Tuning a minibinder against a response regulator

The starting design was a 92-residue helical minibinder, modelled against a response regulator from the TACK group of archaea.

Target: MATQVIVVEDDNDSREILSEYLEMKEIKVVAKAQNGKEAVEMYTKFQPEVVLLDIVMPGYDGFYALERIREFDNNAKVIFVTAATNATTQERLFKSDVDGIVFKPYEMDELMKAISIVKNGGKSIPKSVRSIVHG

Starting binder: MTEEEVEKKVERIRRIANVGIGGKGMDLFTKNSLIKLFKIGAETYEEVKDSGFIDDADEVLEMAKQFREKILEKYKNDKDPKLEEIKKILSN

Backbone model:
């Protein structure tokens, strides 16, 4: 049975090629969104197994989407897929308690592994983010 | 392979080949992953050609070669043997 995901990314090219790659790997992209508000709307409607969510988007960003999605579904499984690497953003990433993080650029297998881990209730967090931990 | 299956595969390659035109799609994946996407295009060409859909195969071939050129330009100073490998795929 195909894993159902939503892809949230404001750049049209990135959103489309990520979606095509996922479909090639037999992951079903049930909806696409280009900002955090659309992400919340699509989550509410489709309730996917995993959300692939960029952070930096105009207006309604990925942190907005994460917060609102989890207000709707406390058990929502979310992976940030993002290039955002500054220290402030990384601290927010850790505090968000998101289920997974994949930094752009990524290996295709890295994303597939993250989806598998998170779908099954695990956490897929890079060491660089974990090293920010304070006790 | 059916006509519908060919149309789906050609459209997939067309979307891949259009990555980076006016956008940041080439920055989404690593070098190795972009090479894998090119190889998918090359395999698709052979499948479509062997199934007898010659005009569609010619379109896939052109799109795969264009995508390869984008990879080679992006990594023009990189000496990775995998980049030399893809220069030879579809060259003959």

The binder's L28, F29 and T30 lay along the target's K104 to E107 loop, pairing backbone to backbone with Y106, while F29 also reached target I17 and Y21. The binder's first and third helices flanked this segment, with R15 forming a salt bridge to target E20 and I40 resting on target M24. All the complexes described here were computer models, so every binding outcome is a prediction rather than a measurement.

The first design, T30→K, was predicted to make the binder bind better. Both residues lay against target P105, Y106 and E107 and paired with the Y106 backbone. Lysine traded threonine's hydrogen bond to E107 for a salt bridge with target E110, suggesting that a long, positive side chain suited this acidic corner. It became the incumbent, the best design so far and the base for further mutations.

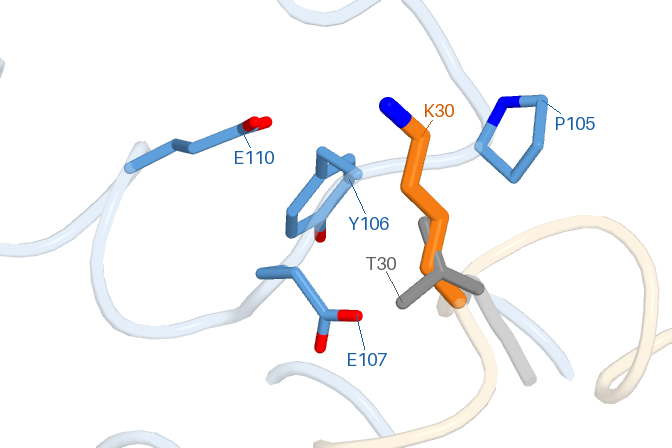
T30→K beside target P105, Y106, E107 and E110, with the old side chain in gray, the new one in orange and target residues in blue. In every panel, a dashed line is a polar contact in that particular model; the text goes by what most predictions agree on, which may be fewer bonds.

With F29→V/S33→P, predicted binding went down sharply, and the binder could not be placed with confidence. F29 had touched target I17, Y21 and Y106, and S33 had hydrogen-bonded to Y21, E107 and M108. Valine offers less surface, while proline lacks a hydroxyl and can strain a helix, so either could have contributed.

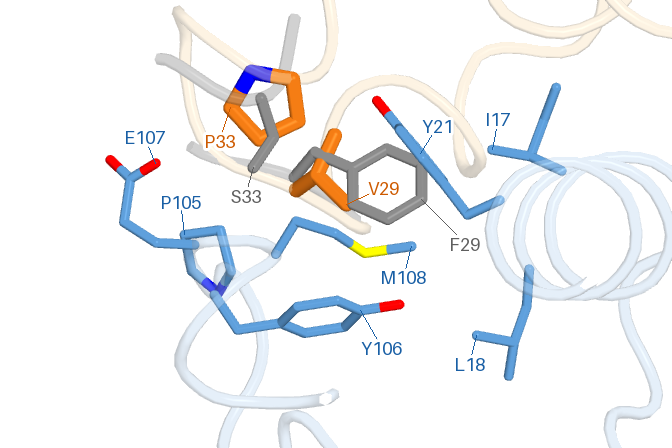
F29→V/S33→P near target I17, Y21, Y106, E107 and M108.

The computed effect of F29→Q was strongly unfavorable, again leaving no reliable model of the complex. Changing this residue alone was enough, probably because a flexible, polar amide could not replace a flat, hydrophobic ring among target I17, Y21 and Y106.

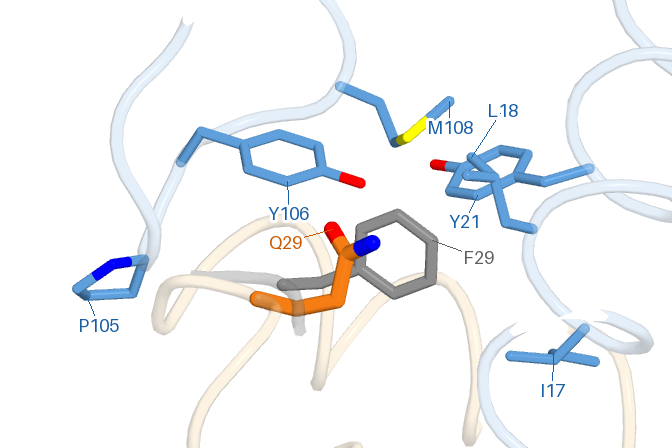
F29→Q among target I17, L18, Y21 and Y106.

Under K30→T/E69→D, the modelled interface became weaker. Threonine regained its hydrogen bond to target E107 and gave up the bridge to E110. Binder position 69 made no lasting contact in either form, so undoing the lysine was the likelier cause.

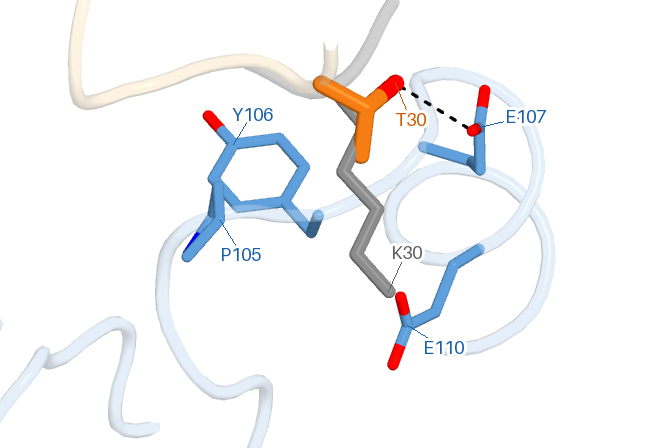
K30→T beside target P105, Y106, E107 and E110.

L28→W was expected to make the binder bind worse. Leucine had touched target S14, K104 and Y106. Tryptophan kept the backbone pairing and reached target E9 and D11, but binder F29 and S33 lost contact with target Y21. The bulky ring may have displaced its neighbors while gaining only acidic partners that suited it poorly.

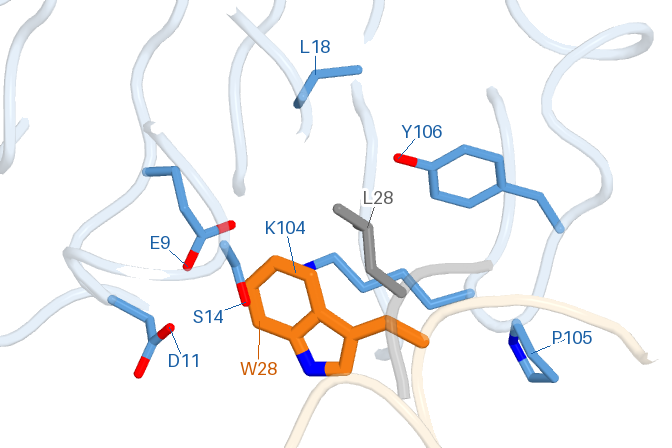
L28→W near target E9, D11, S14, K104 and Y106.

Predicted binding also fell with R15→H/K30→N. Histidine touched target E16 in place of arginine's salt bridge to E20, and asparagine hydrogen-bonded to the target's P105 backbone in place of lysine's bridge to E110. Losing positive charge against an acidic surface plausibly hurt, though the two mutations' shares could not be separated.

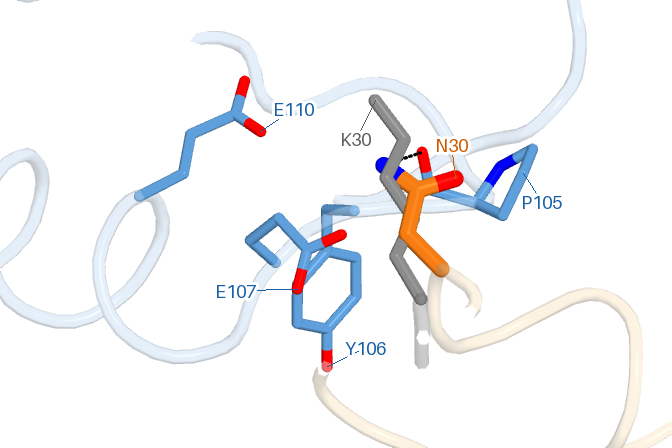
K30→N beside target P105, Y106, E107 and E110.

V19→I had essentially no computed effect. Valine had touched target D13 and I17, whereas isoleucine touched only I17. The extra carbon was apparently tolerated without adding anything useful, and the incumbent stayed.

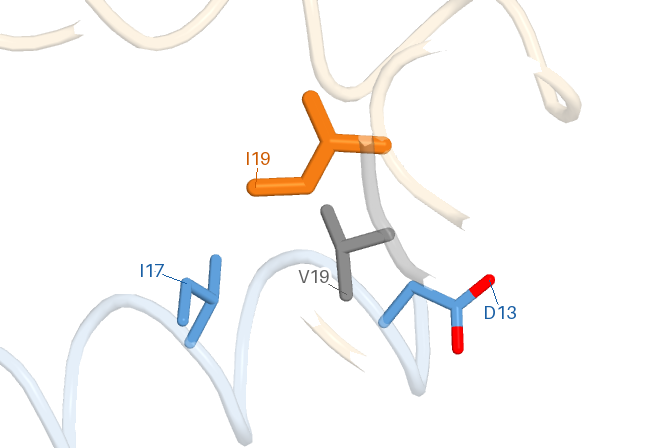
V19→I next to target D13 and I17.

Under L28→S/K36→D, the predicted interface became much stronger. Binder K36 had sat close to target K25, positive against positive. Aspartate turned that repulsion into a salt bridge and added a hydrogen bond to target Y21. Serine shed leucine's packing against target S14, K104 and Y106 but preserved the backbone pairing. The charge reversal offered the more obvious explanation, although neither mutation was tested alone. Both passed into the new incumbent.

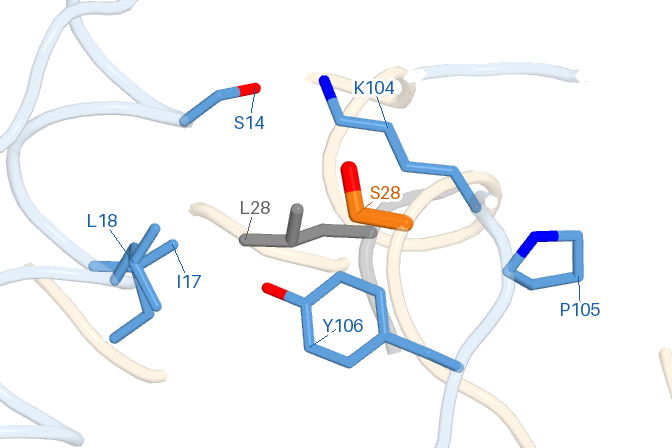
L28→S near target S14, K104 and Y106.

D36→E left the binder predicted to bind about as before. Glutamate kept the salt bridge to target K25 and the hydrogen bond to Y21, and added some packing on that ring. The acidic group seemed to matter more than its reach, and the incumbent kept aspartate.

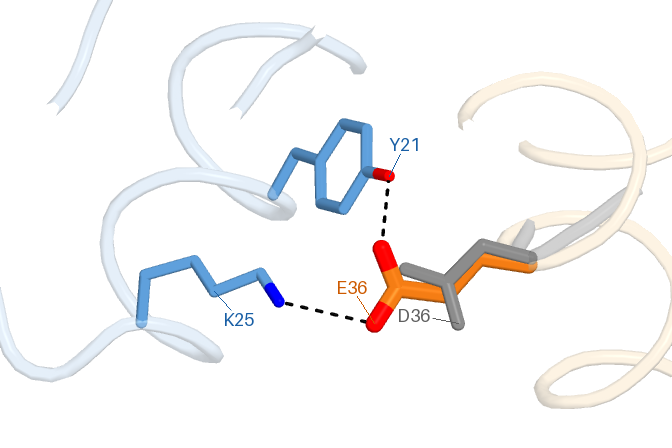
D36→E facing target Y21 and K25.

With K24→G/F29→H, modelled binding dropped steeply. Lysine had rested on target D11, while glycine only grazed target S14. Histidine held on to target Y106 but lost Y21, and binder D36 lost its bridge to target K25. Either a more polar ring or a glycine loosening the second helix could have unsettled the fit.

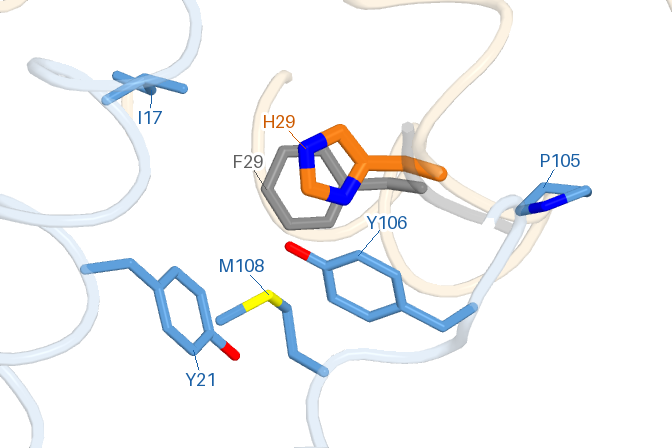
F29→H among target I17, Y21 and Y106.

The predicted effect of D27→Y/D36→M was unfavorable. Binder position 27 only skimmed target K104 and P105 with either side chain. Methionine lay against target Y21 but could supply neither aspartate's hydrogen bond to it nor the salt bridge to K25, which made position 36 the likelier source of the loss.

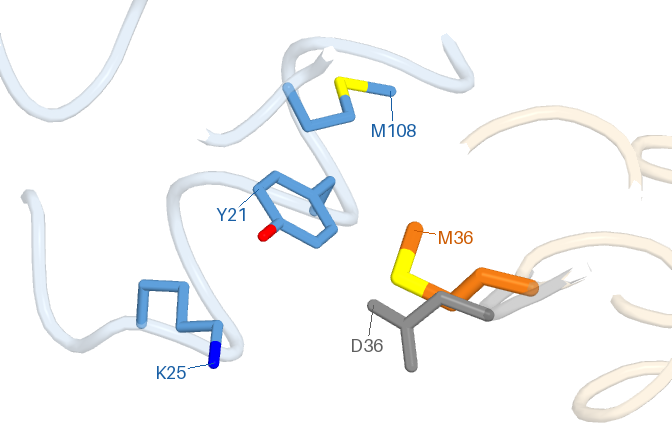
D36→M near target Y21, K25 and M108.

Under K30→T, now on its own, the computed interface became much weaker. Threonine again hydrogen-bonded to target E107, but this time both the E110 bridge and this residue's backbone pairing with Y106 disappeared. Binder F29 also came away from target Y21, so lysine may have helped seat the whole loop.

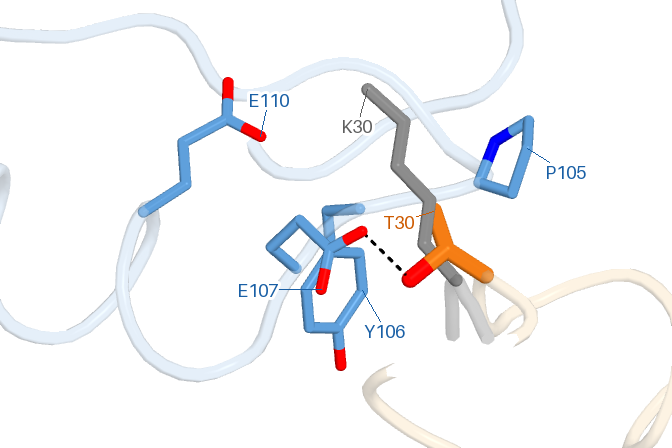
K30→T alongside target P105, Y106, E107 and E110.

V19→A was predicted to make the binder bind better, and it joined the incumbent. Valine had been touching only target I17, and alanine touched D13 as well. Elsewhere, binder I16 met target E20, F29 reached target L18, and K24 gained a backbone hydrogen bond to target D13. The small side chain perhaps let the surfaces settle together differently, though isoleucine's earlier neutral result argued against a simple size rule. The gain came even as binder K30 lost its bridge to target E110.

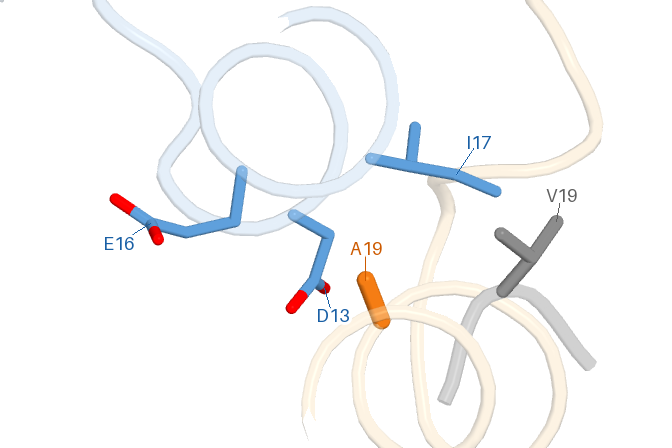
V19→A near target D13, E16 and I17, with the old binder laid onto the new pose.

Expected binding went down with M26→I/I40→L. Methionine had only brushed target I17, and isoleucine made no consistent contact. Position 40 stayed on target M24, although binder I16 lost its hold there. These small contact changes did not clearly explain the result.

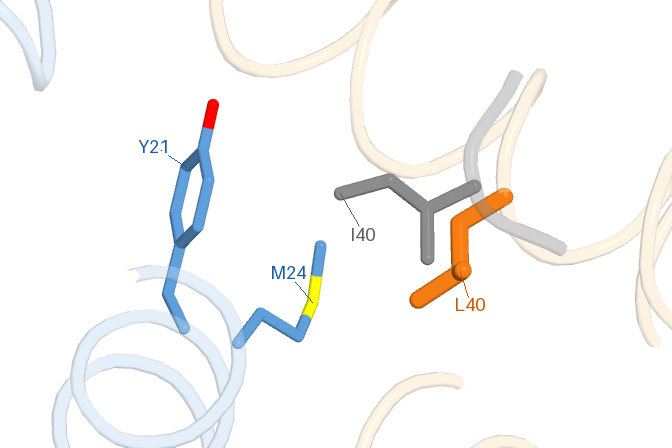
I40→L near target Y21 and M24.

The modelled effect of F29→H alone was strongly unfavorable. Phenylalanine had nestled among target I17, L18, Y21 and Y106, whereas histidine kept only I17 and Y106. Binder I16 and L37 also lost touch with target I17. A smaller, more polar ring appeared unable to hold this hydrophobic cluster together.

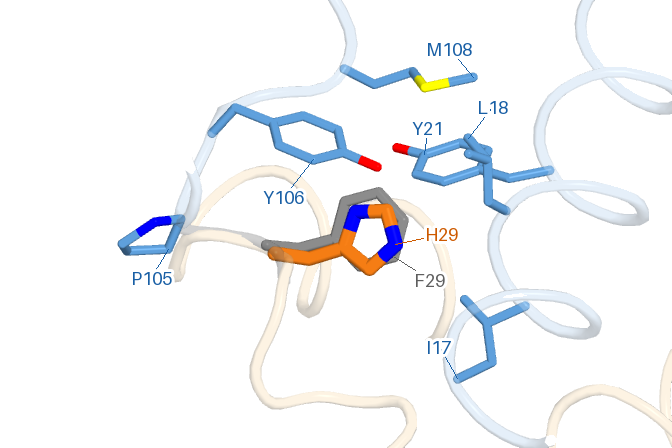
F29→H among target I17, L18, Y21 and Y106.

Under L37→D, the predicted interface became far weaker. Leucine had covered target I17 and Y21, while aspartate scarcely reached I17, and the binder's first helix lost packing on target E20 and M24. An acid had suited position 36, where target K25 could answer it, but one residue along it probably put an unpaired charge against a greasy surface.

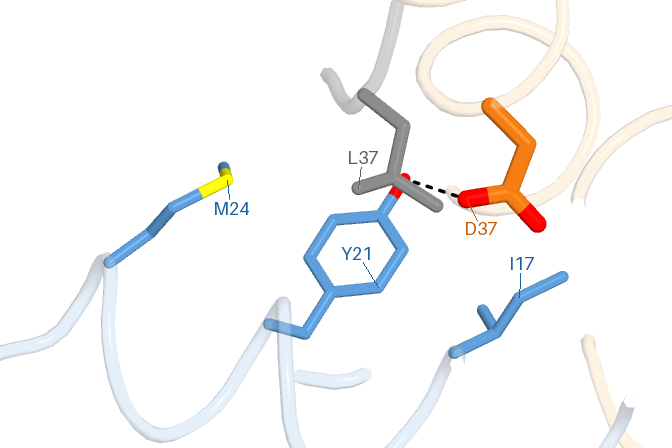
L37→D near target I17, Y21 and M24.

The best design overall carried V19→A/L28→S/T30→K/K36→D. It was predicted to bind far better than the starting design, with a confidently modelled interface.

Final binder: MTEEEVEKKVERIRRIANAGIGGKGMDSFKKNSLIDLFKIGAETYEEVKDSGFIDDADEVLEMAKQFREKILEKYKNDKDPKLEEIKKILSN

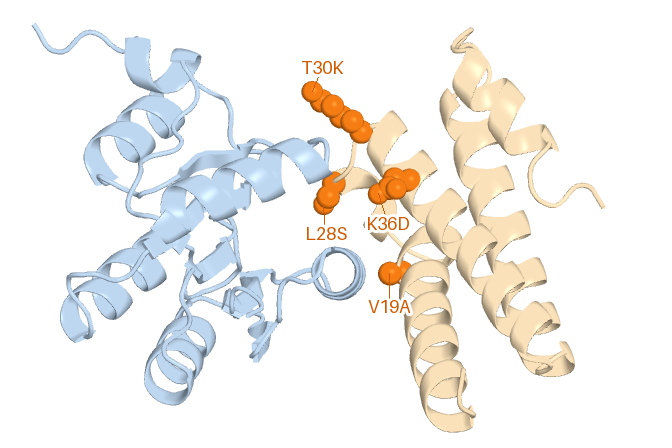
The whole final complex, with the target in pale blue, the binder in pale orange and the side chains that differ from the start as orange spheres.

For this target, the predictions favor a hydrophobic center with well-matched charges around it. The center is binder F29, against target I17, L18, Y21 and Y106, supported by a nonpolar L37, with I16 and I40 covering target M24. Beside it, binder residues 28 and 30 pair with the target's Y106 backbone, and S33 hydrogen-bonds to target Y21, E107 and M108. Serine suffices at 28, and alanine is preferred to valine at 19.

Around that center, the models favor an acid of either length at binder position 36, facing target K25, and lysine at 30, although its bridge to target E110 did not persist. Binder R12 and R15 supply positive partners for target E20. The changes to avoid are smaller or more polar residues at 29, a negative charge at 37, tryptophan at 28, threonine at 30 and, probably, anything at 36 that gives up the pairing with target K25.